Student: What surface does this minibinder cover?

Tutor: A patch of the ferric uptake regulation protein from Bacteroidales, where helices and loops present hydrophobic side chains flanked by lysines. Every structure and outcome here is computed, with nothing measured in a lab.

Student: The target sequence is: MANFIKEHLLKYGIKPSLQRMAVMNYLMQHKTHPTAEEIFNDLYPVIPTLSKTTVYNTLKLFAEHNAILCIQIDDKNARYDADTSSHAHFRCKSCGCIHDLKIEGLETIHIENYGELTVTECHIYYKGYCKNCLEKQANENENNN

The starting binder is: QKIIFKLLAGFTDEELEEEMEFAAEEYEFAKKTGNKELAKFIEEFFINYTAEELKEKIRKLNQ

Folding the sequences together gives this model.
């Protein structure tokens, strides 16, 4: 576990530290697309040397080195994902849950003038309603009768 | 509770010494600002050990 996390940081050119290892481990263990504040609140009880500023700066460093994804699907708060192989994200408009979607054929899409640009990131966002929220709405309609 | 030592398990001696140096700096700052909880945490996990003792503690906890 620790060797894998350290090797992941080194692969992306990030010098390991206790605090950086803790943040990366959290993201690898929690596939919940957390905000920086959620990460801090969950880690601080275990690692009291951690500050909100350290978490924010660590996440910026990780995203700048492409070790994580910074997801801007929520207008108010950036969210983070250690799975850099993800191609699309879905947000439920009702509960706010974020889901990973595999997308196929992205590399076959022709983009005019693509060769004149250096592209470093591509983000695809879908929004709608998840199955759980649709089921809750259906159940509420039945009970109102 | 032992997540800190699990995270440090793959660190080289040099990396551990760097962590201990940062911990010593944070310990002095915690004492100056009166942050007793932080000072106690740093003391418990870092200050009371030599680098060799810290490596031995990490090794035992990860067996």
């Amino acid at each position: 576990m620790a060797n894998f996390i350290k090797e992941h940081l080194l692969k992306y050119g990030i010098k390991p530290s206790l605090q950086r290892m803790a943040v990366m481990n959290y993201l690898m263990q929690h596939k919940t697309h957390p905000t920086a504040e959620e990460i801090f609140n969950d880690l601080y009880p275990v690692i009291p040397t951690l500050s909100k500023t350290t978490v924010y700066n660590t996440l910026k460093l990780f995203a700048e080195h492409n070790a994580i994804l910074c997801i801007q699907i929520d207008d108010k708060n950036a969210r983070y994902d250690a799975d850099t192989s993800s191609h699309a994200h879905f947000r439920c408009k009702s509960c706010g849950c974020i889901h990973d979607l595999k997308i196929e054929g992205l590399e076959t899409i022709h983009i005019e003038n693509y060769g004149e640009l250096t592209v470093t990131e591509c983000h695809i966002y879908y929004k709608g309603y998840c199955k759980n929220c649709l089921e809750k709405q259906a159940n509420e309609n039945e009970n109102n009768n | 509770q032992k997540i800190i030592f699990k995270l440090l398990a793959g660190f080289t001696d040099e990396e551990l010494e760097e962590e201990m140096e940062f911990a010593a700096e944070e310990y002095e700052f915690a004492k100056k600002t009166g942050n007793k909880e932080l000072a106690k945490f740093i003391e418990e996990f870092f200050i009371n050990y030599t680098a060799e003792e810290l490596k031995e503690k990490i090794r035992k906890l990860n067996q």

One variant has isoleucine in place of Leu8, lysine in place of Glu18 and glutamine in place of Glu26. The originals respectively touch target Leu18, pair with target Lys15 and graze target Thr49. Is predicted binding weaker?

Tutor: No, it is about equal, so the start remains the working design. Ile8 keeps its contact, Gln26 rests against target Thr49, and the salt bridge disappears. That bridge may be dispensable, or its loss offset.

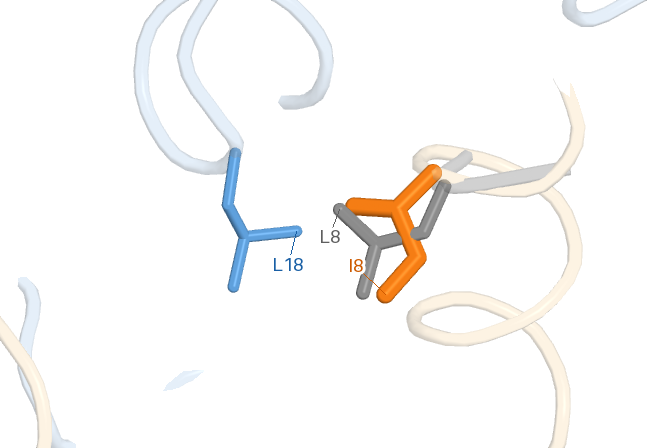
Isoleucine in place of Leu8 beside target Leu18, with the old side chain gray, the new orange and the target blue. Here and below, any dashes link polar atoms that lie close in one sampled model; the text follows the consensus of the predictions, so the two can differ.

Student: What affinity change is expected from leucine in place of Ile3, phenylalanine in place of Glu37 and arginine in place of Lys60? Only Ile3 has a steady contact, with target Val46.

Tutor: An increase, making this the working design. Leu3 keeps that contact, Arg60 makes none, and Phe37 meets target Pro48. Aromatic rings stack well on proline, a plausible contribution that isn't isolated here.

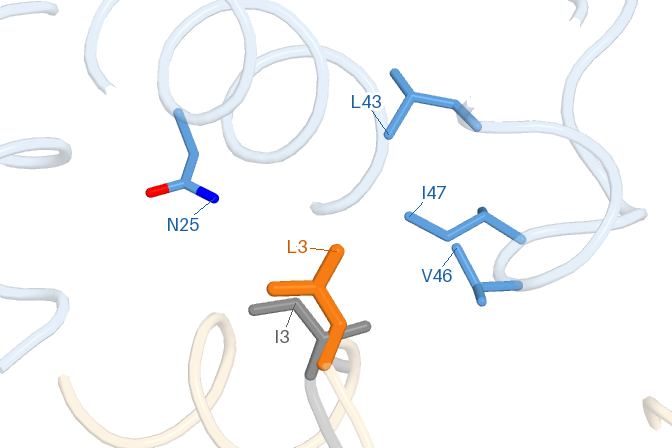
Leucine in place of Ile3, near target Leu43 and Val46.

Student: Does predicted recognition improve with valine in place of Leu3, tyrosine in place of Ile4 and leucine in place of Phe22? The originals touch target Val46, Leu18 and Gln19, respectively.

Tutor: No, it worsens sharply, and no reliable complex emerges. Tyrosine may crowd target Leu18, though either smaller replacement could also hurt.

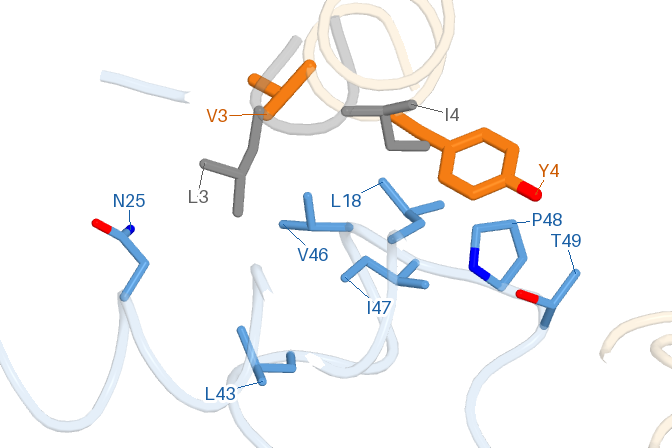
Tyrosine in place of Ile4 and valine in place of Leu3, near target Leu18 and Val46.

Student: Could asparagine in place of Phe11, serine in place of Glu18 and tyrosine in place of Phe37 cost some grip? Phe11 covers target Pro16, Ser17 and Met21; the others meet target Lys15 and Pro48.

Tutor: Yes, the modelled grip loosens greatly, leaving the binder's placement uncertain. Trading Phe11's hydrophobic ring for a small polar group is one likely cause.

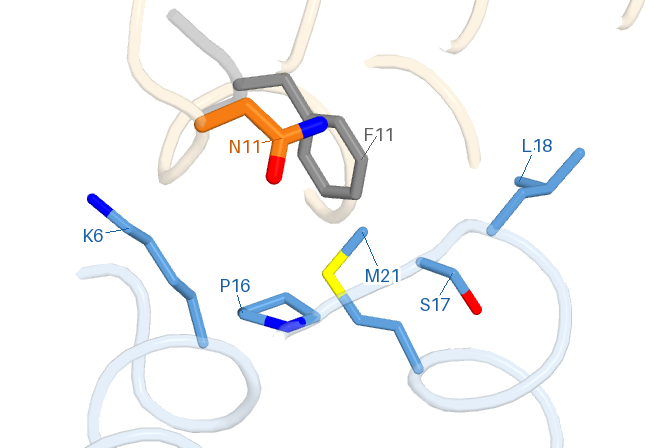
Asparagine in place of Phe11, near target Pro16, Ser17 and Met21.

Student: Take leucine in place of both Ile4, which touches target Leu18, and that same Phe11. Does this variant bind less well?

Tutor: Yes, less well, by prediction. Leu4 still touches target Leu18, but Leu11 keeps only target Met21, and contacts elsewhere with target Ser17, Gln19 and Asn25 vanish. Leucine may lack the ring's reach.

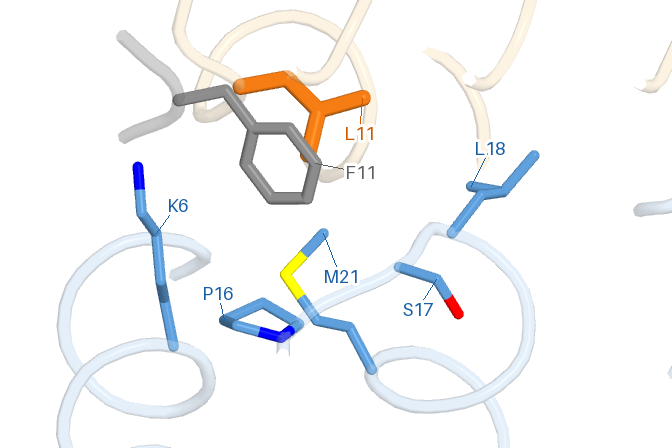
Leucine in place of Phe11, near target Pro16, Ser17 and Met21.

Student: How should affinity change with aspartate in place of Glu19 and tyrosine in place of Leu38? Glu19 lies against target Ser17 and Leu18, hydrogen-bonding to the latter's backbone; Leu38 touches target Pro48 and Thr49.

Tutor: A large decrease is predicted, with no trustworthy arrangement. Aspartate may be too short for that hydrogen bond, or tyrosine too bulky for the target loop.

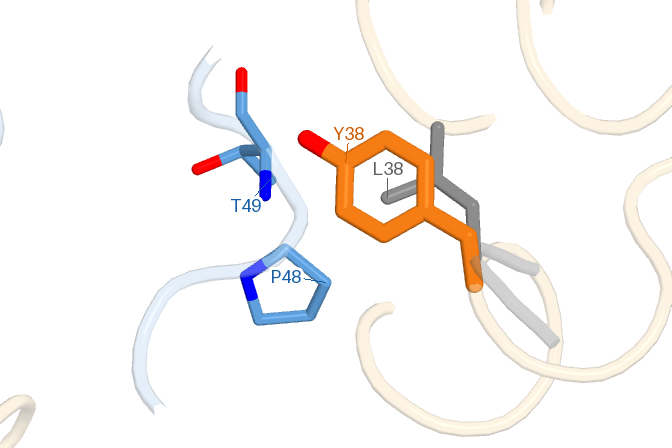
Tyrosine in place of Leu38, overlaid on the earlier design's pose near target Pro48 and Thr49.

Student: Do tyrosine in place of binder Lys6 and tryptophan in place of Phe41 improve recognition? The lysine grazes target Ala2, and Phe41 meets target Pro48 and Thr49.

Tutor: Yes, predicted recognition improves, and both join the working design. Tyr6 lies against target Met1 and Ala2, hydrogen-bonding to their backbones. Trp41 keeps the old contacts, adds target Ile47 and hydrogen-bonds to target Val46's backbone. Rings bearing polar groups seem suited to this exposed backbone, though their contributions can't be separated.

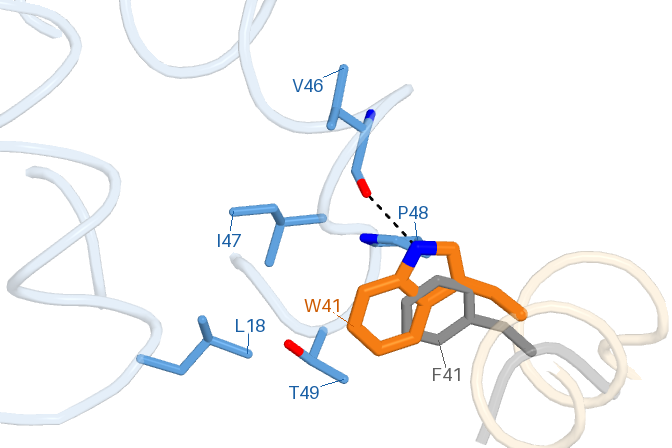
Tryptophan in place of Phe41, near target Val46 through Thr49.

Student: Could alanine in place of Ile4, leucine in place of Phe11 and aspartate in place of Thr50 loosen the grip? Ile4 now touches target Leu18 and Ile47, Phe11 its usual patch, and Thr50 nothing steadily.

Tutor: Yes, the computed grip loosens greatly. Ala4 retains only target Leu18, Leu11 only target Met21, and Asp50 stays unengaged. Shrinking two hydrophobic side chains may compound the damage, or aspartate may disturb its own loop.

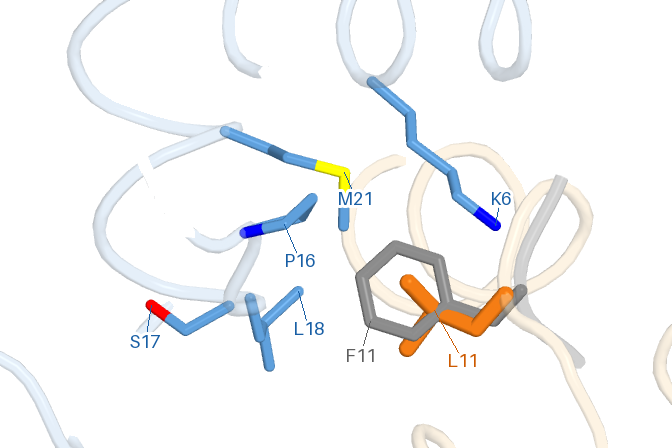
Leucine in place of Phe11, beside target Pro16 and Met21.

Student: Suppose leucine in place of Phe11 comes with arginine in place of Lys2, which has no steady target partner. Is binding poorer?

Tutor: Yes, predicted binding falls. Arg2 finds no partner either, while Leu11 again loses target Pro16 and Ser17. This points more directly to the missing ring.

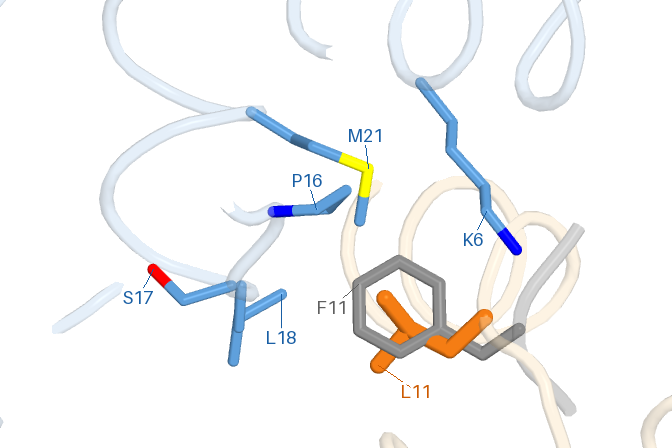
Leucine in place of Phe11, beside target Ser17 and Met21.

Student: What is expected of affinity with arginine in place of Glu18, glutamine in place of Glu19 and aspartate in place of Glu26? Those glutamates engage target Lys15, Ser17 with Leu18, and Thr49.

Tutor: A large decrease. Arg18 loses the salt bridge, Gln19 loses the backbone hydrogen bond and merely brushes target Leu18, and Asp26 hardly reaches target Thr49. An acid at position 19 probably suits the backbone amides at the start of that target helix, though the edits are confounded.

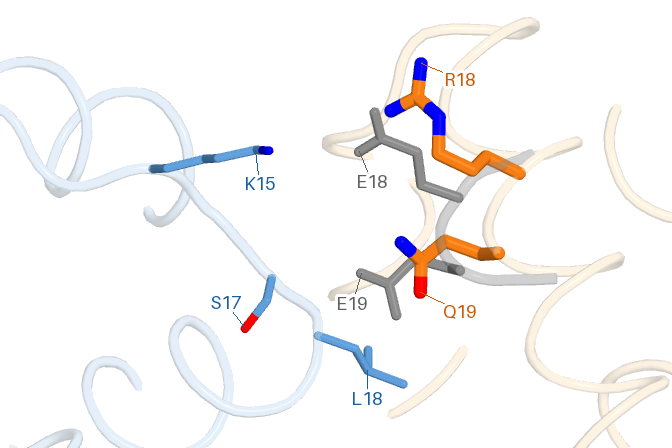
Glutamine in place of Glu19 and arginine in place of Glu18, near target Lys15, Ser17 and Leu18.

Student: Is recognition improved by alanine in place of Ile4, which meets target Leu18 and Ile47, and glutamine in place of Glu17, which lacks a lasting contact?

Tutor: No, predicted recognition is essentially unaffected, and the working design stays. Ala4 still touches target Leu18, while binder Leu3 picks up target Ile47, perhaps compensating. Trp41 loses its hydrogen bond, suggesting that bond isn't essential.

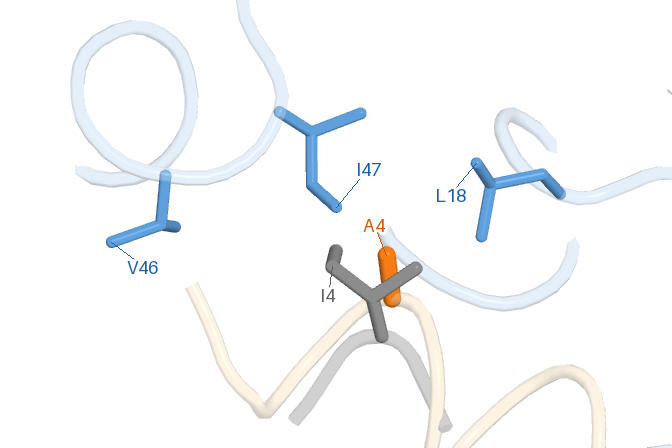
Alanine in place of Ile4, near target Leu18 and Ile47.

Student: Could grip suffer with leucine in place of Glu15, methionine in place of Phe22 and arginine in place of Phe46? Glu15 pairs with target Lys6, Phe22 touches target Gln19 and Thr49, and Phe46 touches target Leu18.

Tutor: Yes, the predicted grip is far looser, with no dependable docking. Removing a salt bridge or putting charge beside target Leu18 could each contribute.

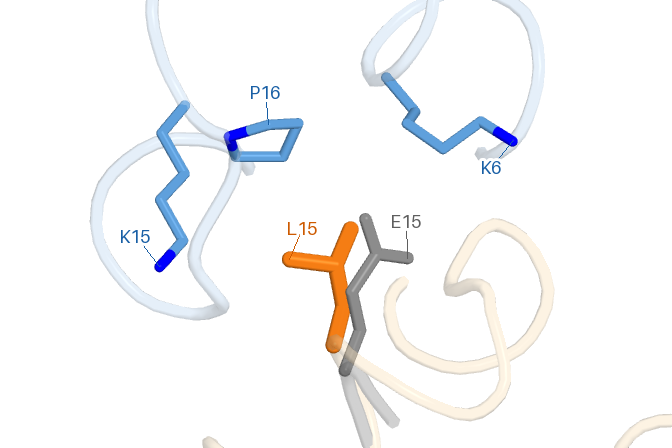
Leucine in place of Glu15, near target Lys6 and Lys15.

Student: Now pair alanine in place of Ile4 with methionine in place of Leu38, which sits against target Pro48 and Thr49. Does it bind less well?

Tutor: No, about as well in the prediction, and neither edit is kept. Met38 preserves both contacts, Ala4 keeps target Leu18, and Leu3 again reaches target Ile47. Flexible, hydrophobic methionine appears an adequate substitute.

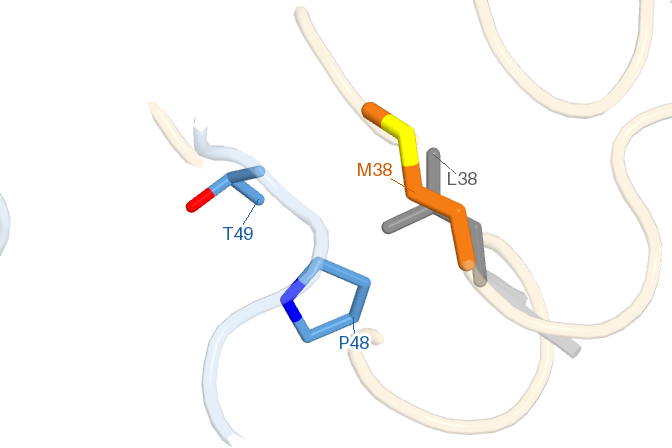
Methionine in place of Leu38, near target Pro48 and Thr49.

Student: What affinity change is expected from tyrosine in place of Phe5 and alanine in place of both Gly10 and Leu61? Only Gly10 has a steady contact, a backbone hydrogen bond to target Lys6.

Tutor: An increase, and all three enter the working design. Ala10 keeps the bond and nestles against target Ala2, Asn3 and Lys6; Tyr5 and Ala61 remain off the interface. The added methyl may fill a gap and steady the binder's helix, but indirect help from the other edits is possible.

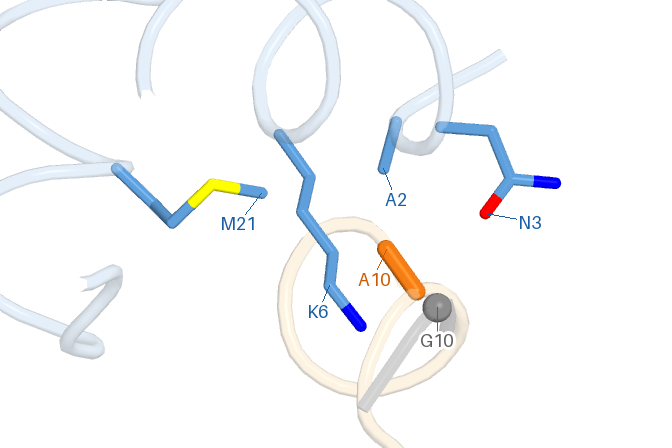
Alanine in place of Gly10, near target Ala2, Asn3 and Lys6.

Student: Do valine in place of Leu3 and glutamine in place of Phe11 confer better recognition? Leu3 now skims target Asn25, Leu43 and Val46, while Phe11 covers target Ser17, Leu18 and Met21.

Tutor: No, modelled recognition is much worse, and the binder can't be placed reliably. A polar amide probably suits that hydrophobic patch poorly, although both variants carrying Val3 fare badly too.

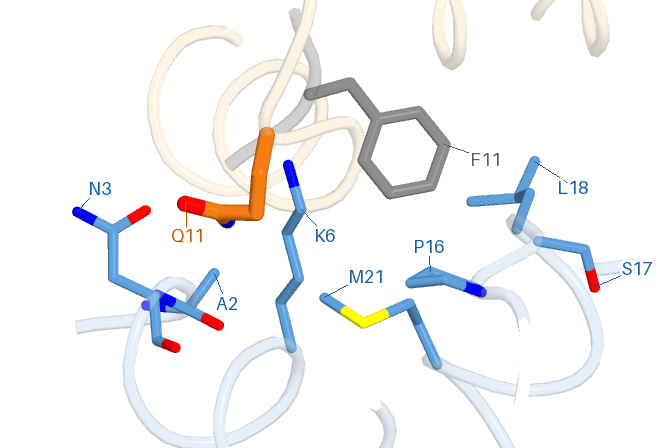
Glutamine in place of Phe11, overlaid on the earlier design's pose near target Ser17, Leu18 and Met21.

Student: Might phenylalanine in place of Leu7, glutamate in place of Leu8 and alanine in place of Leu38 cost grip? Leu7 touches target Leu18, Met21, Ala22 and Asn25; Leu8 meets target Leu18; and Leu38 meets target Pro48 and Thr49.

Tutor: Yes, the expected grip weakens severely, and no clear binding mode remains. Crowding at 7, buried charge at 8 and lost packing at 38 are all candidates.

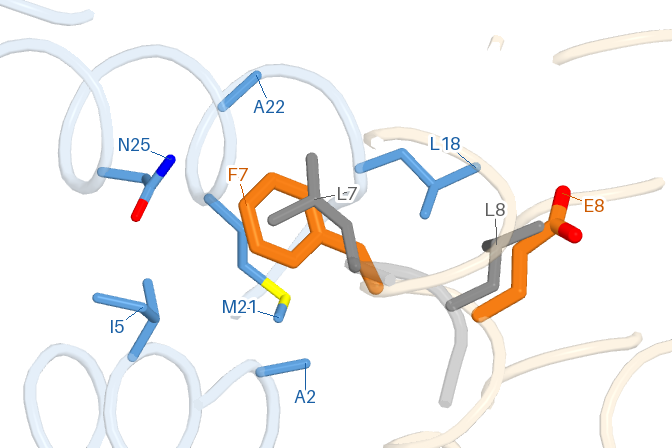
Phenylalanine in place of Leu7 and glutamate in place of Leu8, near target Leu18 and Met21.

Student: Does recognition improve with histidine in place of Tyr6, glutamine in place of Leu7 and tyrosine in place of Phe11? Tyr6 holds target Met1 and Ala2; the others share target Leu18 and Met21.

Tutor: No, predicted recognition drops steeply, and the new contacts are uncertain. Polar groups over the hydrophobic patch may be costly, as may the smaller ring at 6.

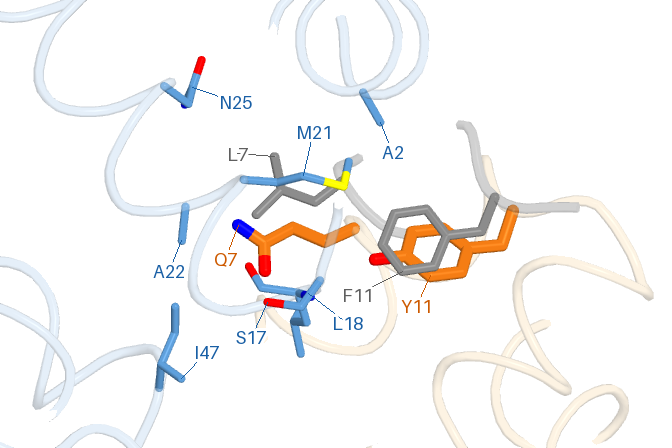
Glutamine in place of Leu7 and tyrosine in place of Phe11, near target Leu18, Met21 and Ala22.

Student: Which design is best overall?

Tutor: The one carrying Leu3, Tyr5, Tyr6, Ala10, Phe37, Trp41, Arg60 and Ala61. Its interface is confidently modelled, and its predicted binding far exceeds the start's.

Its sequence is: QKLIYYLLAAFTDEELEEEMEFAAEEYEFAKKTGNKFLAKWIEEFFINYTAEELKEKIRRANQ

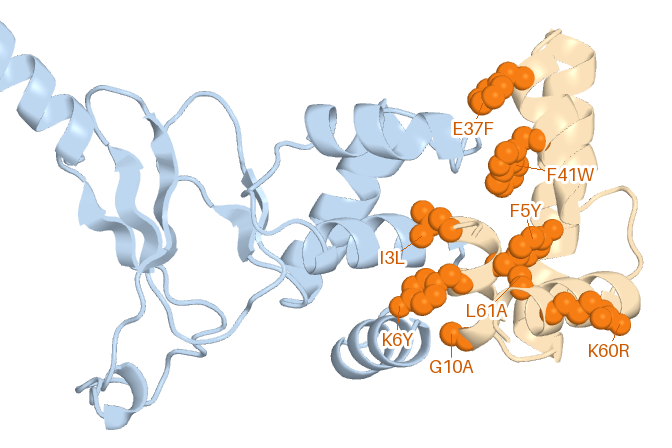
The final complex, with the target pale blue, the binder pale orange and side chains differing from the start as orange spheres.

Student: So what does this target want from a binder?

Tutor: The edits come in groups, so individual preferences are inferences. The predictions favor hydrophobic cover around target Leu18 and Met21 from binder Leu7, Leu8 and especially Phe11. They favor keeping Glu19 at target Leu18's backbone, and possibly Glu15 opposite target Lys6.

At the edges, they favor Tyr6 and a small Ala10 against the target's amino-terminal end, and aromatic Phe37 and Trp41 around target Pro48, with leucine or methionine at binder position 38. Position 4 can tolerate alanine. They argue against replacing Phe11, shortening or neutralizing Glu19, and bringing polar or charged side chains into the hydrophobic center.